# Substitutions in an antibody Fv against a bacterial putative endonuclease

Target, a putative endonuclease from bacteria: MVYTYIVRCADGTLYTGWTVDVPARMAAHNAGHGARYTRGRLPVTLVYTEEHPTRRQAQQREAAIKKLSRKAKEQLLQQTGETENDEKHKQFDCSKLT

Starting Fv, numbered sequentially along each chain: VH: QVQLVQSGAEVKKPGSSVKVSCKASGGTFGSYSYHWVRQAPGQGLEWMGEIYPKYGVKDYNQRFKGRVTITADESTSTAYMELSSLRSEDTAVYYCAREDPWDGYRYLDIWGQGTLVTVSS VL: DIVMTQTPLSLSVTPGQPASISCRSSQSLLQDDLINFLHWYLQKPGQSPQLLIYEASNRASGVPDRFSGSGSGTDFTLKISRVEAEDVGVYYCMQGFILPPTFGQGTKLEIK

The predicted pose of the binder on its target:
Amino acid sequence: MVYTYIVRCADGTLYTGWTVDVPARMAAHNAGHGARYTRGRLPVTLVYTEEHPTRRQAQQREAAIKKLSRKAKEQLLQQTGETENDEKHKQFDCSKLT
Amino acid sequence: QVQLVQSGAEVKKPGSSVKVSCKASGGTFGSYSYHWVRQAPGQGLEWMGEIYPKYGVKDYNQRFKGRVTITADESTSTAYMELSSLRSEDTAVYYCAREDPWDGYRYLDIWGQGTLVTVSS
Amino acid sequence: DIVMTQTPLSLSVTPGQPASISCRSSQSLLQDDLINFLHWYLQKPGQSPQLLIYEASNRASGVPDRFSGSGSGTDFTLKISRVEAEDVGVYYCMQGFILPPTFGQGTKLEIK
């Protein structure tokens, strides 16, 4: 499975990315080895994940989310658990990381 | 320091299959995705597909209509590309290339030396 | 798929003179108003492609500073300030914005 994710940066901005391994990607961001955008805005907190069967689909969703206004992104974060397939859009639970 | 070393040139008949290997050395194999790109004589570059071996994630260019199969063996640090139902227009140099799958970079940083596959009747 | 269009397809340049290659994409490659997923490769005669410029403007390790990249969104340029004999080959732009990654047609650089 491939994931589209959103992190909240230390400055309050939201950053969208994709990854095959959410825990490893969060560790990389917070170690300063993540995206250029997030390196100046640490620490980051994972606030959203979506599961996709392919990299192509995850990247397409990443691009779509990046085009949303901040208000629309905040609405997306609040809709966790209201999707037609709740398991695909669950709010990320940090206690389940490893 | 990091190298991708590919298997040698092959001559094949139409209708057969070819399997090209790409061995990674000098780095961690499973931390990267591996791509296959081909170049017909005098032509440009055409992406065929990719694999991320650690996670078993694959993607293929739909132009090949299921003729391409990409696999990897972590124990030997080797990626493979198999192209079936060969045609003369499949005559090309086949490259493997590596991507660091971070969302901030999306480019192929290390390329193999290429493998010439000639399909002739 | 994103179409990548290079111009010119062929260049003949006197040593020491500048060269410029254009690459246009069928859709924007800019993400976060910050990152362009546009990359340049050089394929020297008889060799595999090698990374030259990543993210539109960053030189890869070991690439001389006479090479520079610029542009954003859909329009990108590779410049060589003073062409040298070792610069001959075919230059490709590639988009890494979305799968499948796609390449321009290539620009063959020759010394006249």

All structures and outcomes described here are computed predictions, unverified by measurement.

## Trial 1: heavy K58T + heavy G104E

With heavy K58T + G104E swapped in, the Fv ended up a stronger predicted binder than the starting design. In CDR-H3, G104 had only grazed target R25, whereas the glutamate lay against target A35 and hydrogen-bonded to the backbone of R36. In CDR-H2, K58 had made no lasting contact, and the threonine just brushed target T54. Heavy Y105 lost a hydrogen bond to target R39.

The glutamate's reach offered a plausible explanation, but neither substitution was tested alone. Both were carried forward.

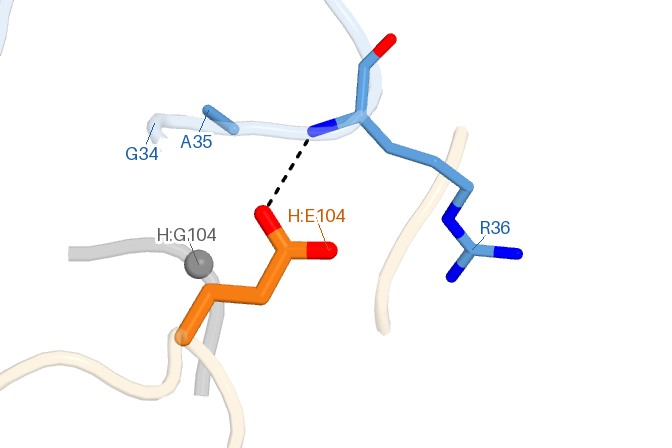
Heavy G104E, with the old residue in gray, the new side chain in orange, and target G34, A35 and R36 in blue. Only one of the repeated predictions is pictured each time, with dashes for its possible hydrogen bonds; the discussion ignores those that don't recur across predictions.

## Trial 2: light L99D

When light L99D was present, the modelled hold on the target loosened sharply compared with the best design so far. This CDR-L3 leucine had rested against target R55 and R56, its backbone hydrogen-bonding to R56. The variant could not be placed reliably. Although aspartate complements arginine in charge, the site probably needed a nonpolar group against the arginines' carbon chains. Leucine stayed.

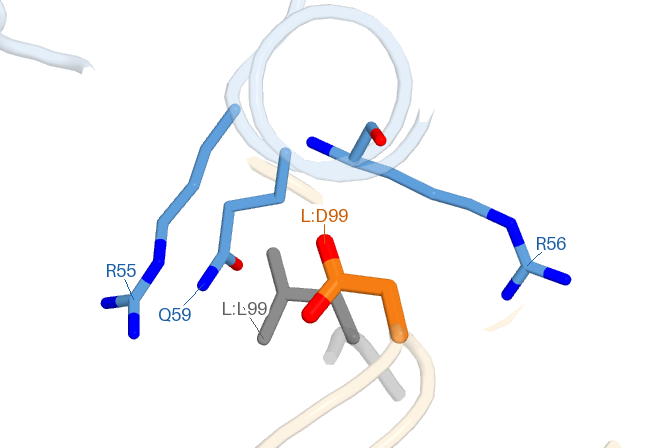
Light L99D, overlaid on the earlier design's pose, with target R55, R56 and Q59.

## Trial 3: heavy Y55M

In silico, the heavy Y55M variant's affinity declined relative to the best design so far. The CDR-H2 tyrosine had covered target V20 and D21 and hydrogen-bonded to D21. Methionine kept the packing but lost that bond. New salt bridges, from heavy K54 to target D21 and heavy D59 to target R56, apparently did not compensate, and tyrosine was retained.

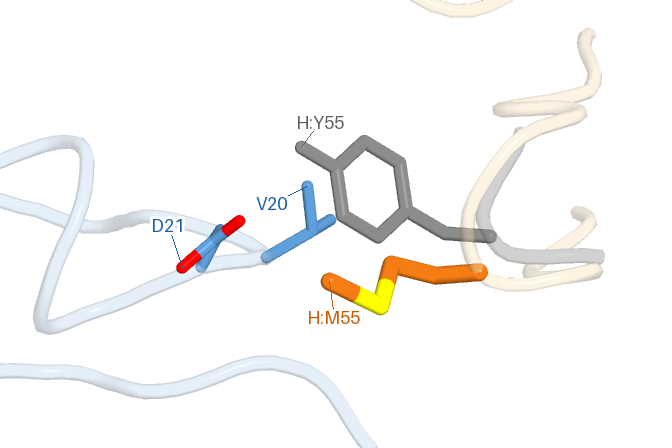
Heavy Y55M beside target V20 and D21.

## Trial 4: heavy E99S

The heavy E99S variant was predicted to be a far worse binder than the best design so far. E99, in CDR-H3, had formed a salt bridge with target R55. No dependable complex emerged for the variant, but short, neutral serine cannot make that charge pair, which likely explained the drop. Glutamate was kept.

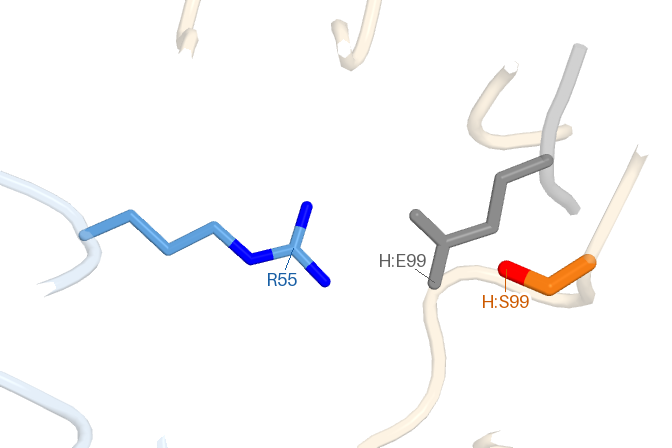
Heavy E99S beside target R55.

## Trial 5: heavy Y55D

Heavy Y55D appeared to impair predicted binding severely and was set aside. The variant's position on the target was uncertain, leaving only the old contacts to reason from. Aspartate would offer target V20 little nonpolar surface and put a negative charge near target D21, the tyrosine's hydrogen-bond partner.

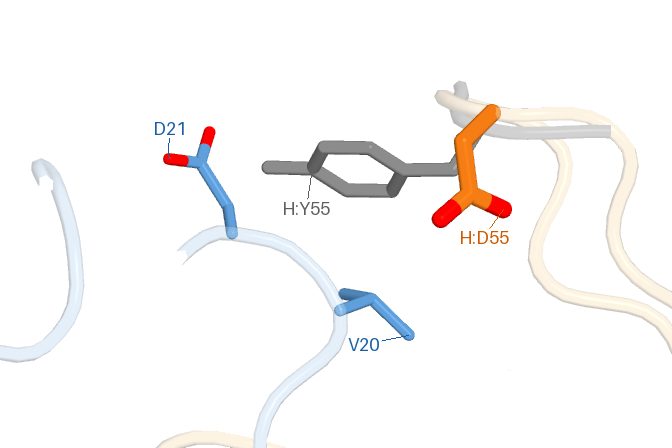
Heavy Y55D, overlaid on the earlier design's pose, with target V20 and D21.

## Trial 6: heavy Y52I + heavy E99S

Swapping in heavy Y52I + E99S gave a much weaker predicted binder, and neither was kept. Y52, in CDR-H2, had leaned on target V20 and hydrogen-bonded to target R55, so the pair removed two polar partners of one arginine. The new contacts could not be modelled with confidence. Since E99S alone had already been very costly, the isoleucine's own effect remained unknown.

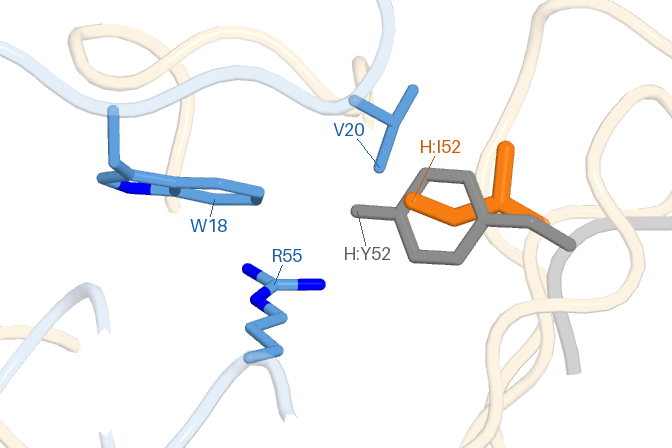
Heavy Y52I with target W18, V20 and R55.

## Trial 7: heavy Y52F

Once heavy Y52F was present, the computed hold on the target tightened greatly. Removing the hydroxyl ended the hydrogen bond to target R55, but the ring now nestled against target W18 and R55 as well as V20. A wholly nonpolar ring probably fitted this patch better, since burying a hydroxyl can cost more than its hydrogen bond repays.

Among other shifts, heavy D59 gained a salt bridge with target R56, while light L99 lost its backbone hydrogen bond to that residue. Y52F joined the best design so far.

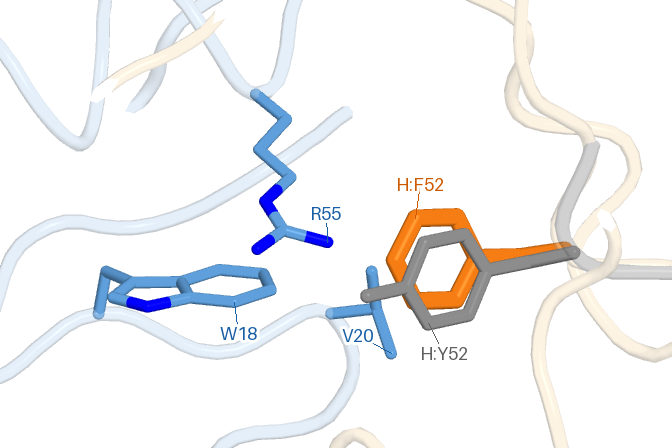
Heavy Y52F with target W18, V20 and R55.

## Trial 8: heavy T58H + light Q31R

The computed affinity of the heavy T58H + light Q31R variant fell steeply relative to the best design so far. Histidine lost the threonine's faint contact with target T54. In CDR-L1, Q31 had lain against target K66. Arginine did too, adding hydrogen bonds to target Y15 and the T16 backbone, and a salt bridge with target E62.

However, its positive charge sat near K66, and heavy E104 lost a salt bridge with target R36. These costs may have outweighed the new bonds, though the two substitutions' effects could not be separated. Both were dropped.

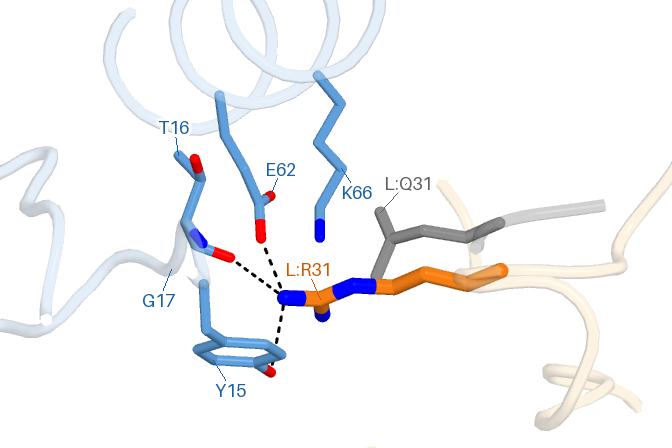
Light Q31R among target Y15, T16, G17, E62 and K66.

## Trial 9: heavy R106Y

Against this target, heavy R106Y was modelled as a much poorer binder than the best design so far. The CDR-H3 arginine had formed a salt bridge with target E62, whereas tyrosine settled against target W18. Aromatic packing seemed a poor replacement for that charge pair, and arginine stayed.

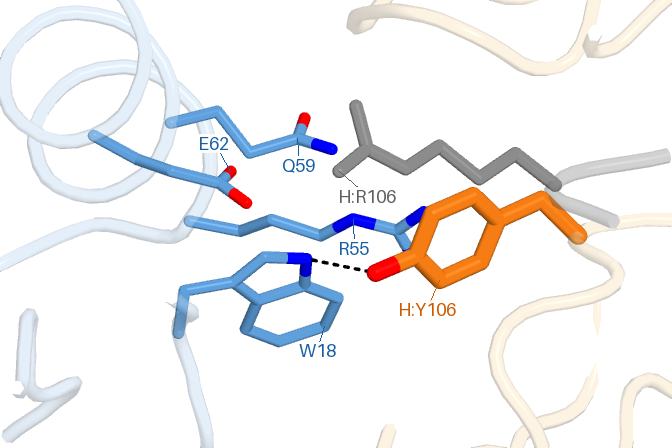
Heavy R106Y with target W18, R55, Q59 and E62.

## Trial 10: heavy P101E

Heavy P101E appeared to weaken modelled binding greatly and was not kept. The CDR-H3 proline had only skimmed target R25, and glutamate scarcely reached target V20, so direct contacts explained little. Proline restricts the backbone and may have held the loop in shape, an idea consistent with nearby heavy E104 losing its salt bridge to target R36.

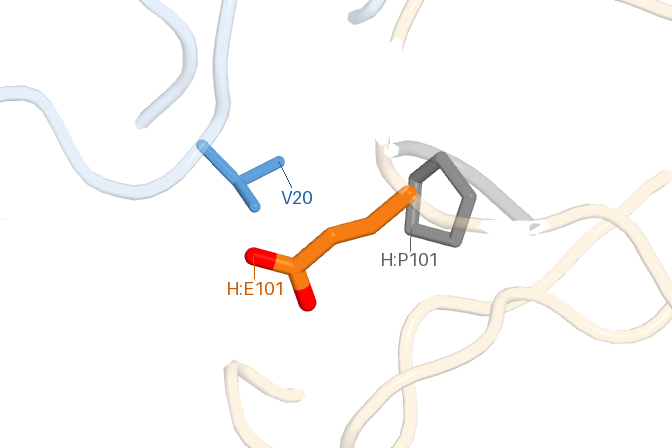
Heavy P101E near target V20.

## Trial 11: heavy V57F

With heavy V57F swapped in, the Fv ended up a far weaker binder in the prediction. The CDR-H2 valine had sat against target V2, and no trustworthy arrangement was found for the variant. Both side chains are hydrophobic, so the ring's bulk or shape was the likelier problem. Valine remained.

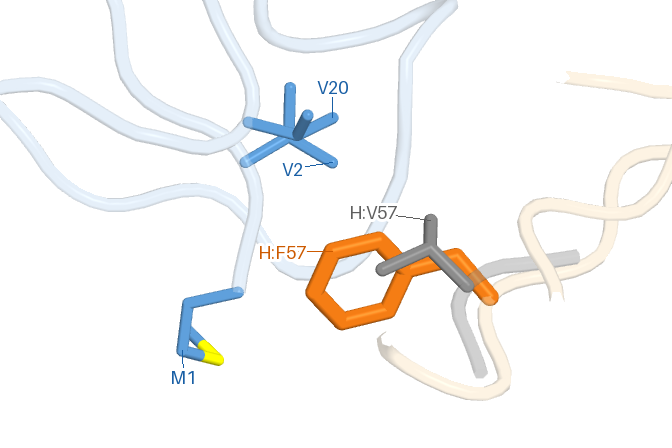
Heavy V57F with target M1, V2 and V20.

## Trial 12: light Q31E + light E55W

With light Q31E + E55W present, the predicted hold stayed about level with the best design so far. Glutamate at position 31 preserved the contact with target K66 but came near the like-charged target E62. In CDR-L2, tryptophan exchanged a salt bridge with target R36 for packing against it. The substitutions could each have been neutral or could have offset one another. Neither was carried forward.

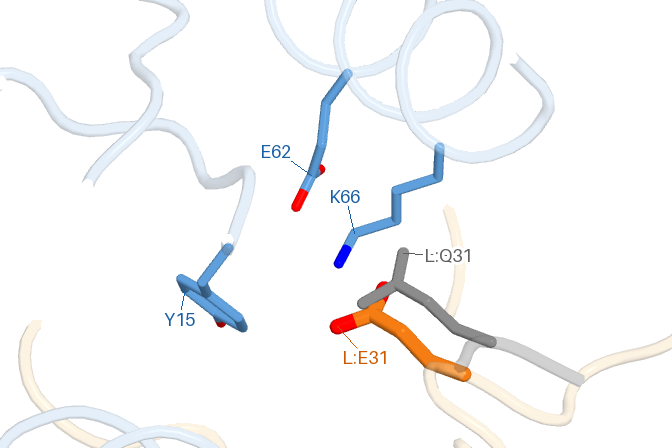
Light Q31E with target Y15, E62 and K66.

## Trial 13: heavy Y55R

In silico, the heavy Y55R variant's affinity dropped far below that of the best design so far. Arginine still touched target V20 and formed a salt bridge with D21, but no longer packed against that aspartate. Light I98 and L99 also lost contacts in the target's Q59–Q60 patch. As with methionine and aspartate, the result suggested that this site preferred tyrosine's combination of ring and hydroxyl. Tyrosine stayed.

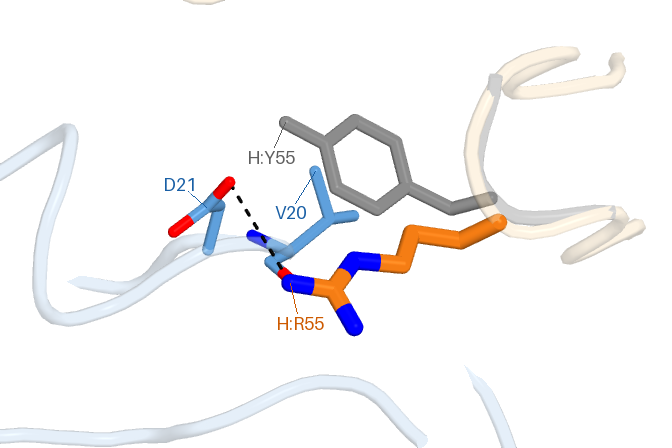
Heavy Y55R beside target V20 and D21.

## Trial 14: light P101D

The light P101D variant was predicted to be a better binder than the best design so far and replaced it. Neither proline nor aspartate at this CDR-L3 position touched the target consistently, so the benefit was probably indirect, perhaps through loop shape or charge. Target R56 gained a salt bridge with light D1 while losing its bonds to heavy D59 and Y60, and the light F97 backbone gained a hydrogen bond to target Q59.

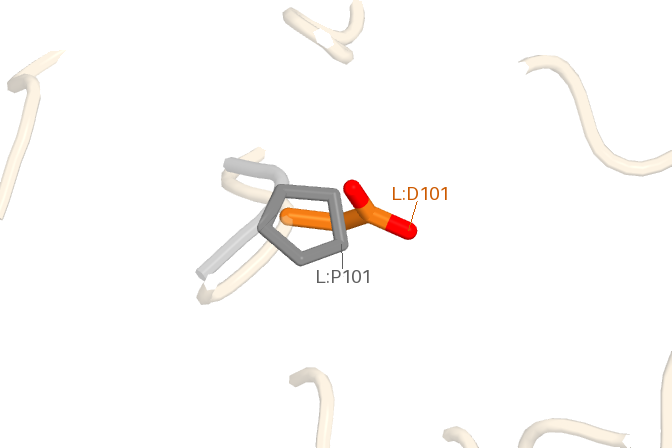
Light P101D, with no target residue close enough to be drawn.

## Trial 15: heavy E99S + heavy P101E

Heavy E99S + P101E appeared to impair computed binding severely, as each had alone. E99's salt bridge with target R55 disappeared, as did the backbone hydrogen bond that heavy P101 by then made to target R25. Neither replacement found a stable partner. Heavy F52 also lost contact with target R55, and heavy E104 with target A35 and the R36 backbone, suggesting that the disturbance spread. The pair was discarded.

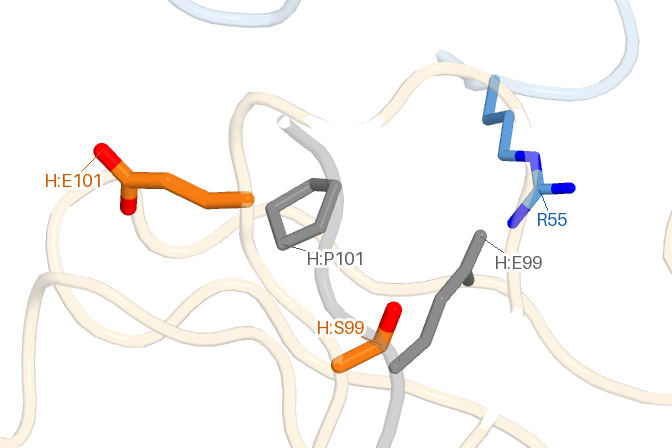
Heavy E99S + P101E with target R55.

## The final design

The best design overall carried heavy Y52F + K58T + G104E and light P101D. It was predicted to bind far better than the start, with a confidently modelled interface.

Final Fv: VH: QVQLVQSGAEVKKPGSSVKVSCKASGGTFGSYSYHWVRQAPGQGLEWMGEIFPKYGVTDYNQRFKGRVTITADESTSTAYMELSSLRSEDTAVYYCAREDPWDEYRYLDIWGQGTLVTVSS VL: DIVMTQTPLSLSVTPGQPASISCRSSQSLLQDDLINFLHWYLQKPGQSPQLLIYEASNRASGVPDRFSGSGSGTDFTLKISRVEAEDVGVYYCMQGFILPDTFGQGTKLEIK

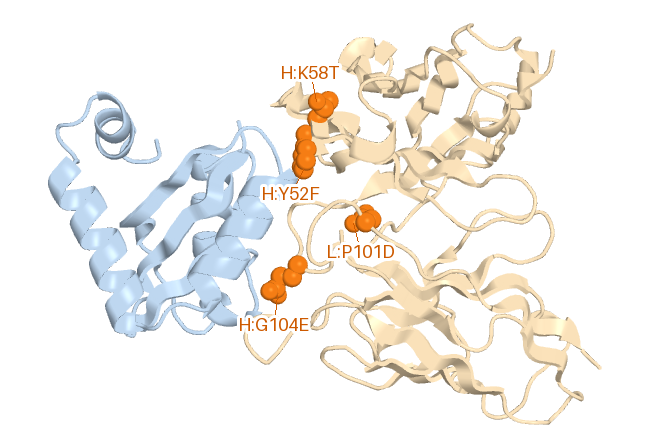
The whole final complex, with the target in pale blue, the binder in pale orange, and side chains that differ from the start as orange spheres.

## What this target wants from a binder

The predictions favored surrounding target R55 with both charge and nonpolar surface: acids at heavy 50 and 99, phenylalanine at heavy 52, and leucine at light 99. They also favored tyrosine at heavy 55 for target V20 and D21, and arginine at heavy 106 for target E62. Acids at heavy 104 and light 55 met target R36, and another at light 32 met target K66, though none was tested alone. Glutamate at heavy 104 was favored in company with threonine at heavy 58.

Where direct contact was sparse, the models preferred proline at heavy 101, aspartate at light 101, and compact valine over phenylalanine at heavy 57. They disfavored removing the salt bridges at heavy 99 and 106, or replacing the packing side chains at heavy 55 and light 99 with charged ones, even when the new charge complemented the target's.